Nanobody designs against spermidine N(1)-acetyltransferase

A tyrosine on a helix of the target, spermidine N(1)-acetyltransferase, touched the starting nanobody's framework and all three of its binding loops (CDRs). All structures and binding effects here were computed, and experiments might show otherwise.

Target: MTFTIRHAEPADAPALHAILTSPHVVLGTMRLRHMRLKNTEDRLAPDPNLVQLVAASDGEVSGFAELVLNTNVPRASHSAELNMVVTSERSQGKGVARALIGVLIRLCDGYYRIRRISLIVWVDNTRAIELYRALGFKEEGVMRDFVRTEEGYCDALQMARLSNH

Starting nanobody: QLQLVESGGGLVQPGGSLRLSCEASGFISSILLMGWYRQAPGKQRELVAFIYNESNIRYADSVKGRFTISRDNAKNTVYLQMNSLRPEDTAIYYCAALVFSGGKNYDYWGKGTPVTVSS

The predicted pose of the binder on its target:
């Protein structure tokens, strides 16, 4: 089970787009349903408030994670949002998401000095919730009817990890 | 196996300048970020500056506007240009790198290069 982690680059846009528009990712977020390649290209444009990582196996992109920093918000600059963690269908269950988040945590703790990392996850995504708990994230609240689904609505769970310094 | 070798330290008067270099060798394709820490006598090691990529560079508040970090990818070298040096900048400066290899994160450190700012 060998993969590398590196910075996302603009040239990764087609491969990332394929992951973002795949059924298992789209079902997990309604905001990606109408996504065009240009939307993915814009996401990968250089931005000092973004930390974006790809995982690759044998040169093929297998995962992506994005952390949003609050560099220009002085009272919030100690916090960041784990905005997206996705893996290709073929790479599910192989520790890719865990490794991507682990790298982001190390960057936060040792370099960006982020005290608080937060995220939002659908309440029925029990696998992701268990992973976040194992990585030190704790529940902070339930946001009722946060996302529209085919069957109605789904609650979202707010979670956060605080650095020990 | 990654190796980090610092150079460019020395003695300088207040208001002077120094340029530190850190050359990386070995498994350089596994480097996620490089930066500089420093440790003054009797103090904890503190972050000075790092470069994630050309658009994402950070500085400690105490050095903003005086220090500049840059990278030469062809030489796998990171530089720290230190201007307007003050006595409180006196420390051993360490090059650092975050690496992902074998499914784990690793922190690598150079041996350090001393900088003394004194009359």
């Amino acid at each position: 089970m060998t993969f590398t982690i590196r910075h996302a680059e603009p040239a990764d846009a087609p491969a990332l787009h394929a992951i973002l528009t795949s059924p298992h990712v789209v079902l997990g977020t309604m905001r990606l349903r109408h996504m065009r390649l240009k939307n993915t290209e814009d996401r990968l444009a250089p931005d000092p408030n973004l930390v974006q990582l790809v995982a690759a196996s044998d040169g093929e992109v297998s995962g992506f994670a994005e952390l949003v920093l609050n560099t220009n918000v002085p009272r919030a600059s100690h916090s960041a949002e784990l905005n997206m963690v996705v893996t290709s269908e073929r790479s599910q269950g192989k520790g890719v998401a865990r490794a991507l988040i682990g790298v982001l945590i190390r960057l936060c703790d040792g370099y960006y000095r982020i005290r608080r990392i937060s995220l939002i996850v659908w309440v029925d995504n029990t696998r992701a919730i268990e992973l976040y708990r194992a990585l030190g994230f704790k529940e902070e609240g339930v946001m009722r009817d946060f996302v529209r689904t085919e069957e109605g609505y789904c609650d979202a769970l707010q979670m956060a990890r605080l650095s020990n310094h | 196996q990654l190796q980090l070798v610092e150079s460019g330290g020395g003695l300088v008067q207040p208001g002077g300048s120094l340029r530190l270099s850190c050359e990386a060798s070995g498994f350089i394709s596994s480097i996620l970020l490089m930066g500089w820490y420093r440790q003054a006598p009797g103090k904890q090691r503190e972050l000075v500056a790092f470069i994630y990529n050309e658009s994402n560079i950070r500085y400690a508040d105490s050095v903003k506007g005086r220090f500049t970090i840059s990278r030469d990818n062809a030489k796998n070298t990171v530089y720290l240009q230190m201007n307007s040096l003050r006595p409180e900048d006196t420390a051993i400066y360490y090059c650092a790198a975050l690496v992902f290899s074998g499914g784990k994160n690793y922190d690598y450190w150079g041996k350090g290069t001393p900088v003394t700012v004194s009359s």

Numbering runs sequentially along each chain, not by an antibody scheme. Residues are the binder's unless marked as the target's. Each design was made from the parent, the best design up to that point.

The L32->Y/R58->F variant's affinity was estimated to be far below the parent's. In CDR1, Y32 reached target L107 but lost target I5 and a hydrogen bond to target H7. In CDR2, F58 could not replace arginine's hydrogen bonds to target P48 and T71. Either loss could have mattered.

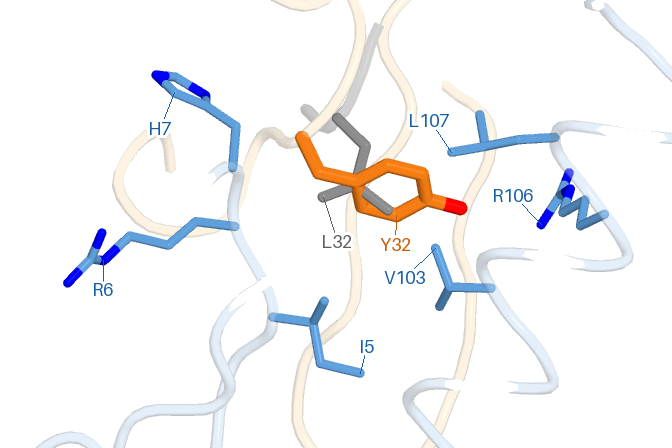
L32->Y beside target I5, R6, H7 and V103, with the old side chain gray, the new one orange and target residues blue. Throughout, dashed lines are the polar contacts of just the one model drawn; some don't hold up in repeat predictions, and the text doesn't count them.

Modelled with the target, S55->N/D107->R seemed a much weaker binder and could not be placed reliably. S55 had only grazed the target's P46 loop, but D107 in CDR3 had formed a salt bridge with target R106, so reversing its charge may have caused repulsion.

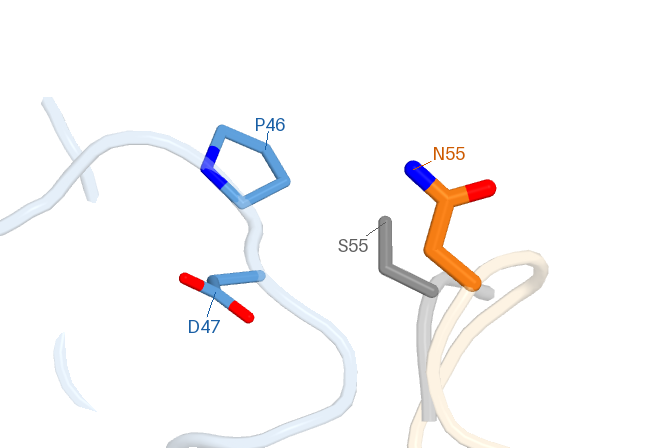
S55->N, overlaid on the parent's pose, near target P46 and D47.

F50->M/N56->V/F100->W was flagged for a large predicted affinity loss. No dependable pose emerged. In the parent, F50 had lain against target Y111 and Y112, N56 had made hydrogen bonds that valine's side chain cannot, and F100 had occupied a hydrophobic patch around target I5 and V103.

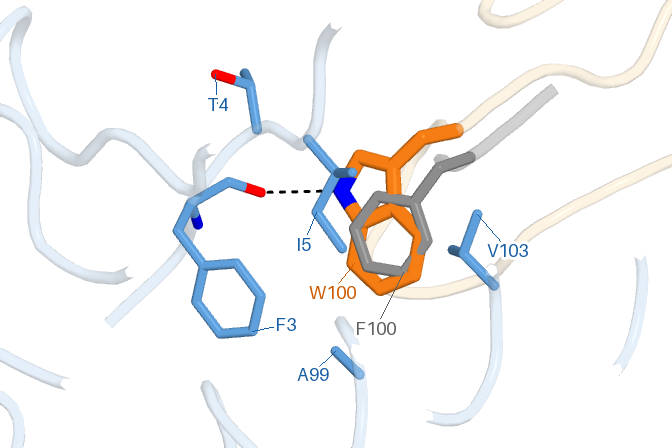
F100->W with target F3, I5, A99 and V103.

Estimated affinity for L32->I/N53->S was higher than the parent's, and this design became the parent. I32 kept target I5 and V103 while giving up target R6 and H7, and D107 gained a hydrogen bond to target Y111. Position 53 made no steady contact either way. With several contacts lost, the gain had no clear explanation.

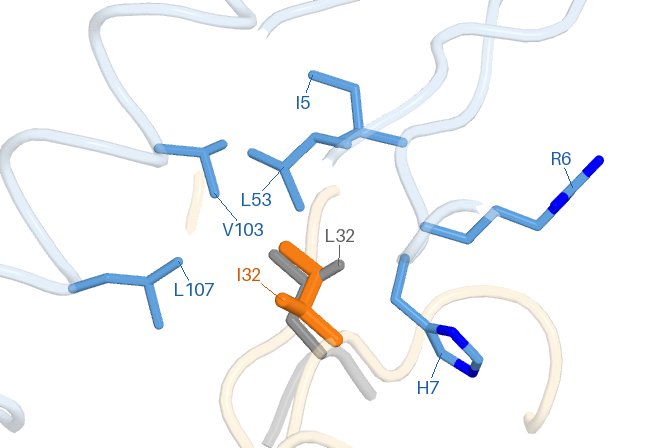
L32->I with target I5, R6, H7 and V103.

In the modelled complex, Y52->L/R58->K seemed a stronger binder, and both CDR2 mutations were carried forward. L52 kept target H7 but traded the target's V51 to L53 strand for its helix residue L107. K58 hydrogen-bonded to the backbone of target Y112 instead of target P48 and T71. Closer engagement of the helix may have helped.

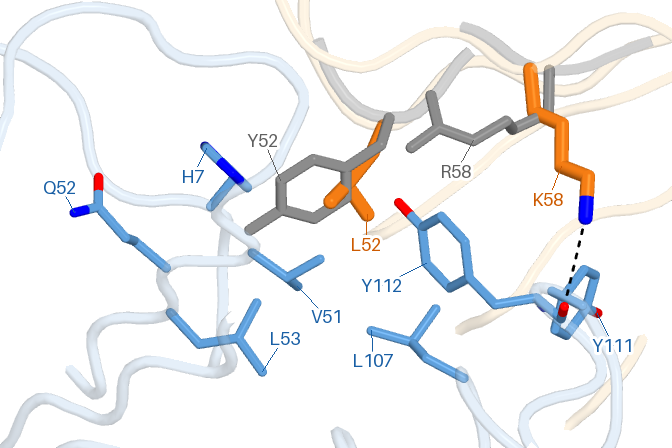
Y52->L/R58->K with target H7, V51, L107 and Y112.

L33->V/S55->A/A96->R was flagged for a predicted affinity gain and became the parent. V33 still touched target L107 and Y111, and A55 still touched target P46. In CDR3, where alanine had made no steady contact, R96 lay against target Y111 and hydrogen-bonded to it and to the target's G110 backbone. Arginine's long stem and multiple donors plausibly suit that spot, though its contribution was not isolated.

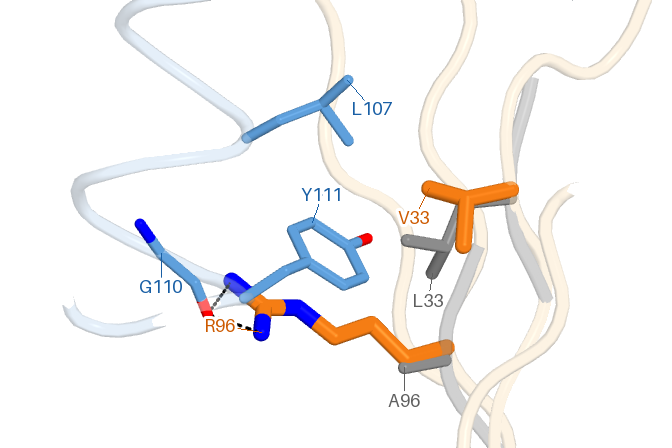
L33->V/A96->R with target L107, G110 and Y111.

Affinity for V33->F/F50->W was estimated to be far lower than the parent's. W50 retained both target tyrosines, but F33 lost target L107. R96 lost its bond to target G110 and sat near the like-charged target R106, suggesting that the added bulk disturbed the fit.

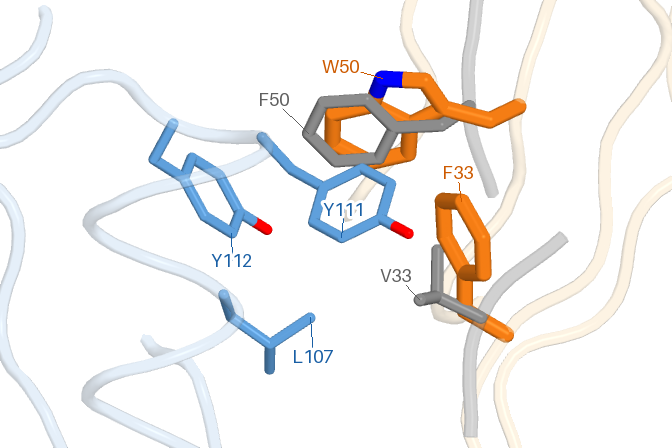
V33->F/F50->W with target L107, Y111 and Y112.

As modelled, K58->R/Y106->E seemed to bind about as well as the parent, which was kept. K58 had by then only brushed target Y112, whereas R58 packed against it and bonded to target P48 and T71, to no evident benefit. Position 106 made no steady contact before or after.

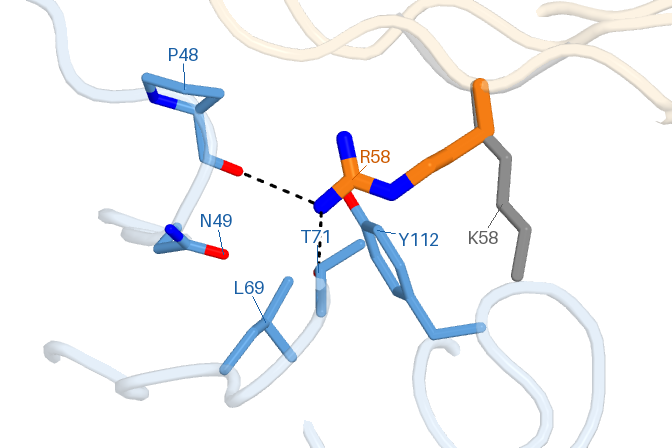
K58->R with target P48, T71 and Y112.

S30->R/L98->F/N105->R drew a flag for a large predicted loss of affinity, and its pose was uncertain. S30 had been peripheral, but L98 and N105 had both rested on target R106. Crowding at 98 or charge repulsion at 105 could have been responsible.

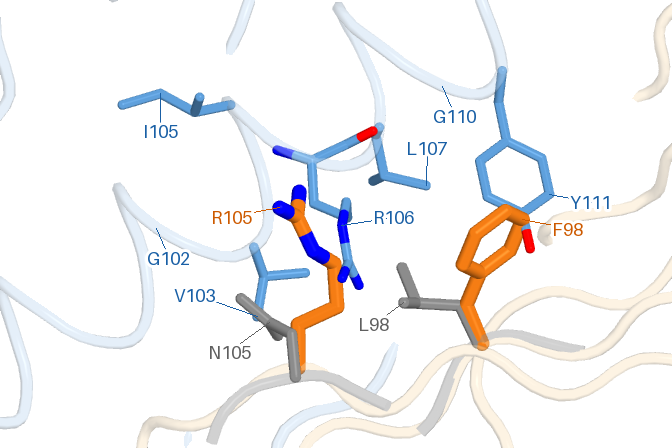
L98->F/N105->R, overlaid on the parent's pose, near target V103, R106, L107 and Y111.

The affinity of L52->F/F100->Y was estimated to be close to that of the parent, which stayed. F52 exchanged target Y112 for target V51, L53 and L107, while Y100 kept phenylalanine's partners, target F3, I5, A99 and V103. Both sites apparently had room for these rings.

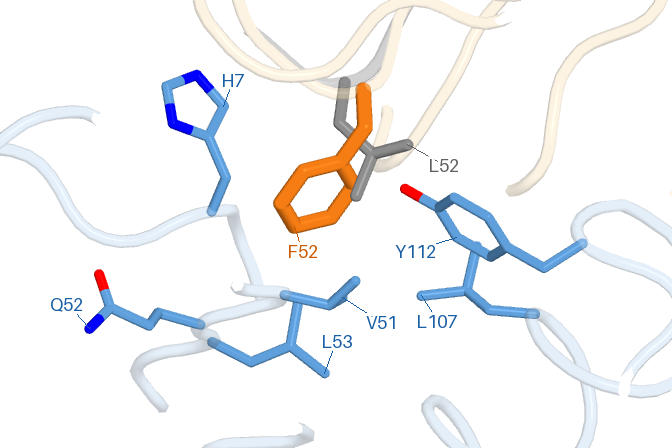
L52->F with target H7, V51, L53 and L107.

Modelled in complex, L98->Y/F100->S seemed a weaker binder. Y98 added target V103, but S100 kept only target I5 from the hydrophobic patch. New backbone hydrogen bonds to target I5 and F3 apparently did not make up for the lost packing.

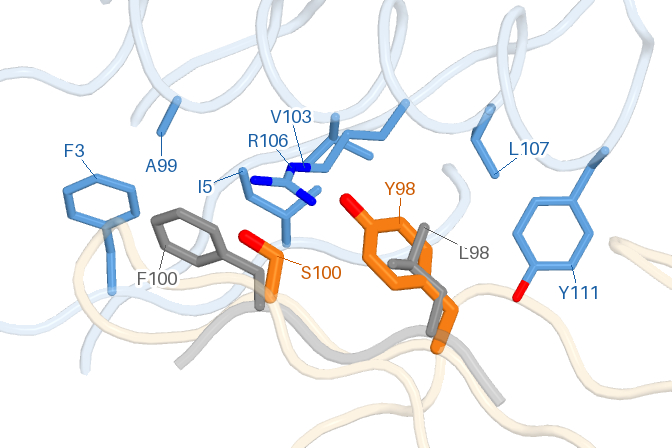
L98->Y/F100->S with target F3, I5, V103 and Y111.

R96->A/F100->Y was flagged for a predicted affinity loss. A96 scarcely reached target Y111 and lost both of arginine's hydrogen bonds, although framework Y37 picked up target G110. Y100 kept its contacts and had been tolerated earlier, which hinted at position 96 without proving it.

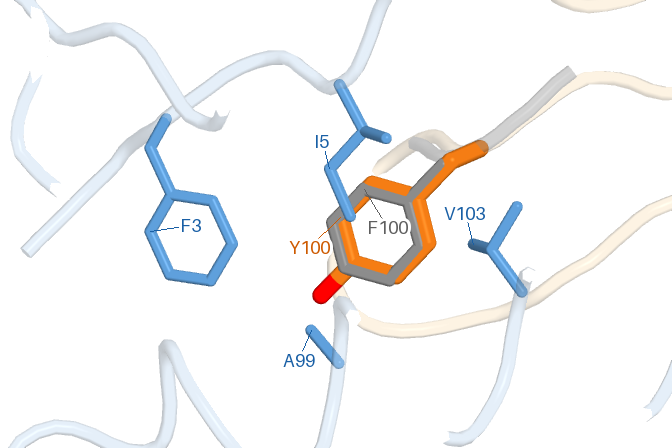
F100->Y with target F3, I5, A99 and V103.

Estimated affinity for S29->R/A55->M was lower than the parent's. Position 29 still only skimmed target T4, and M55 touched target P46 as alanine had. The contacts did not explain the drop.

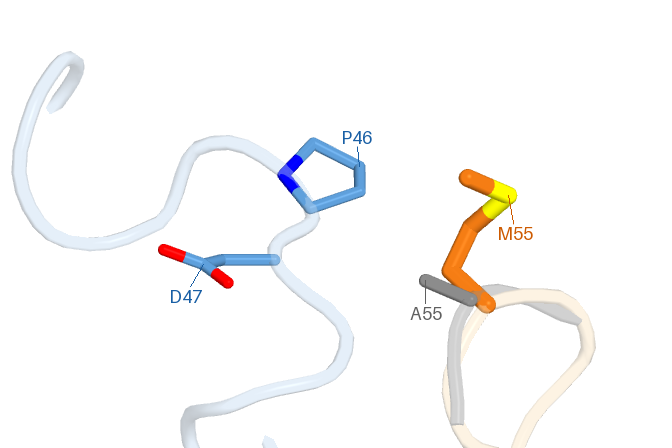
A55->M with target P46 and D47.

The modelled F50->N/R96->W/L98->K variant seemed a much weaker binder, with no trustworthy pose. All three original side chains had contacted target Y111. The mutations probably disrupted that packing and its hydrogen bonds, while bringing a positive charge near target R106.

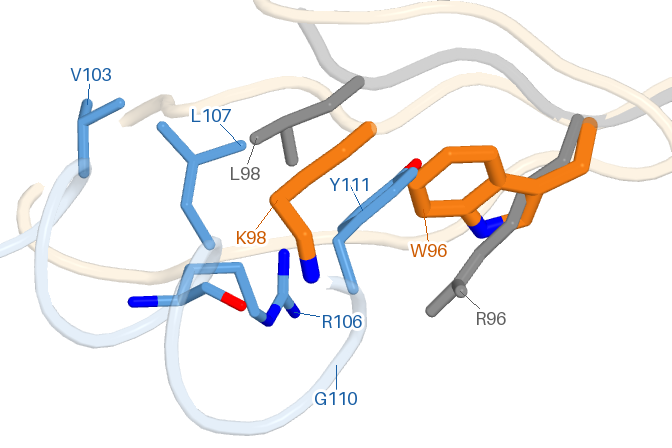
R96->W/L98->K, overlaid on the parent's pose, near target R106, G110 and Y111.

V33->Y/R96->K was flagged for a steep fall in predicted affinity. Y33 added a hydrogen bond to target Y111, and K96 kept one but lost target G110. L98 also came away from target L107 and Y111, so the extra bond may have come at the expense of close packing.

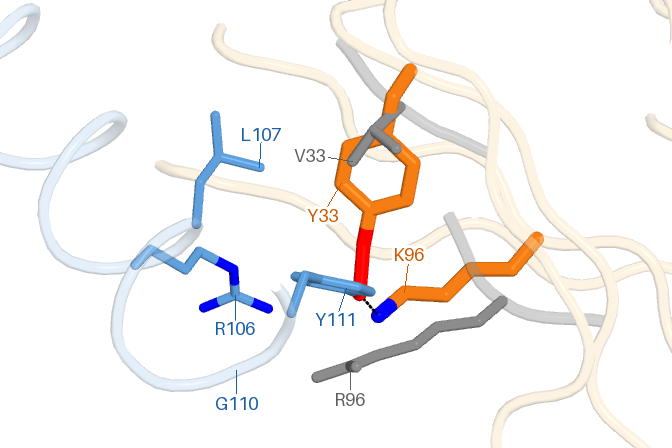
V33->Y/R96->K with target L107, G110 and Y111.

The F50->N/F100->S variant's affinity was estimated to be far below the parent's. N50 lost target Y112, and S100 again gave up most of its patch while gaining a backbone bond to target I5. Removing both rings presumably left much less nonpolar surface buried.

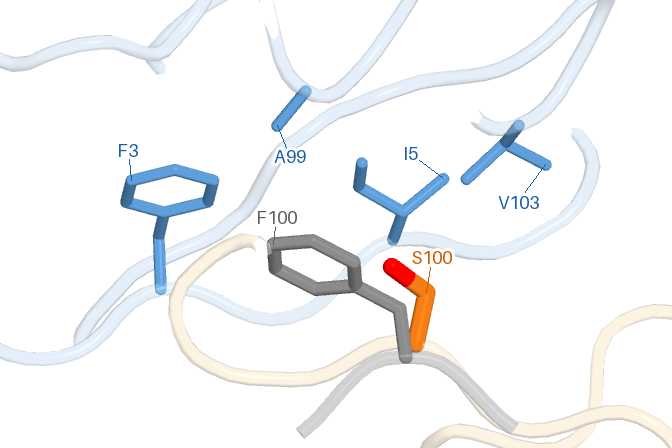
F100->S with target F3, I5, A99 and V103.

Modelled with the target, L52->F/S53->N/K58->R seemed little different as a binder and was not adopted. F52 moved from target Y112 to target V51 and L53, R58 packed against target Y112, and N53 lost serine's contact with target H7. These exchanges may have been minor or may have cancelled out.

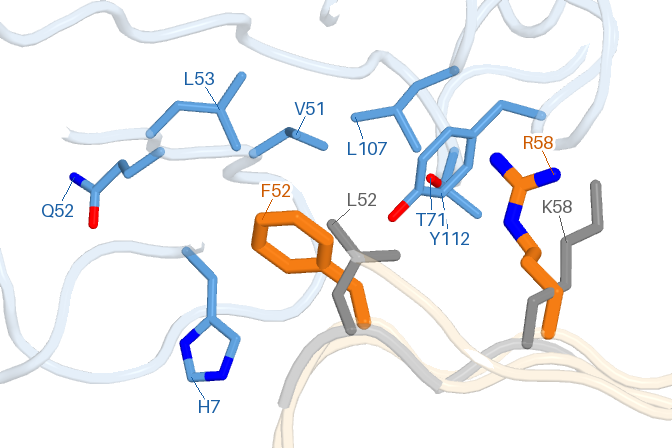
L52->F/K58->R with target H7, V51, L53 and Y112.

V33->L/L52->N/A55->D was flagged for a large predicted affinity loss and found no reliable pose. Leucine at 33 had been accommodated in earlier parents. Polar N52, replacing a leucine against target H7 and Y112, or acidic D55 near target D47 might have been unfavorable.

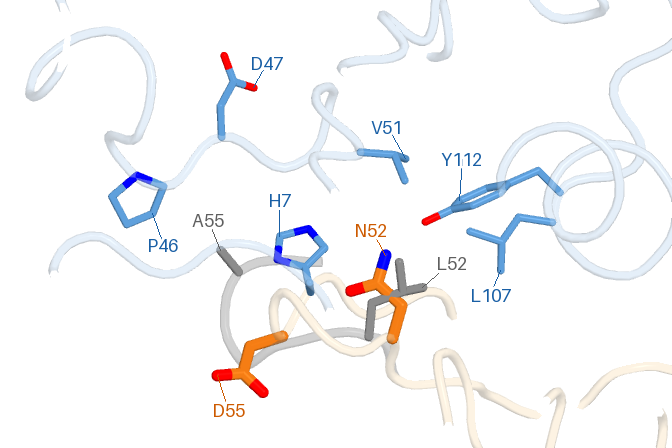
L52->N/A55->D, overlaid on the parent's pose, near target H7, P46, D47 and Y112.

The best design overall carried L32->I/L33->V/Y52->L/N53->S/S55->A/R58->K/A96->R. It was predicted to bind far better than the start, with a confidently modelled interface.

Final nanobody: QLQLVESGGGLVQPGGSLRLSCEASGFISSIIVMGWYRQAPGKQRELVAFILSEANIKYADSVKGRFTISRDNAKNTVYLQMNSLRPEDTAIYYCRALVFSGGKNYDYWGKGTPVTVSS

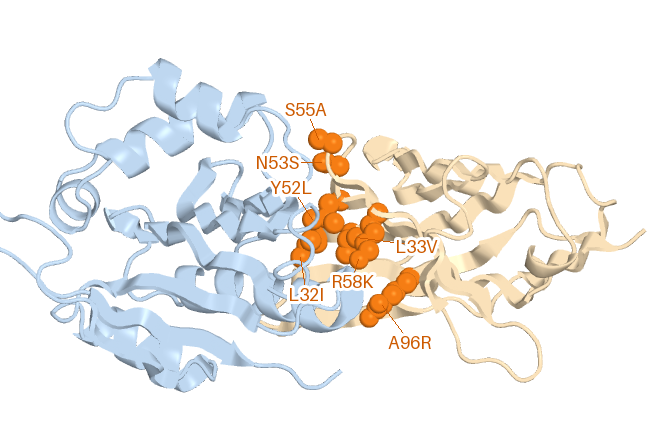
The final complex, with the target pale blue, the binder pale orange and side chains that differ from the start as orange spheres.

The predictions favored a binder that surrounded target Y111 with compact aliphatic side chains at 33 and 98, phenylalanine at 50, and an arginine at 96 that also reached the target's G110 backbone. D107 and N56 added hydrogen bonds to target Y111 and Y112, respectively. The hydrophobic patch around target I5 and V103 suited isoleucine at 32 and phenylalanine or tyrosine at 100. CDR2 had some latitude, accepting leucine or phenylalanine at 52 and lysine or arginine at 58.

The predictions disfavored designs with rings at 32, 33 or 98, replacements for F50 or R96, serine or tryptophan at 100, or like charges near target R106 and D47. Because mutations always came in groups, these preferences for single positions remained inferences.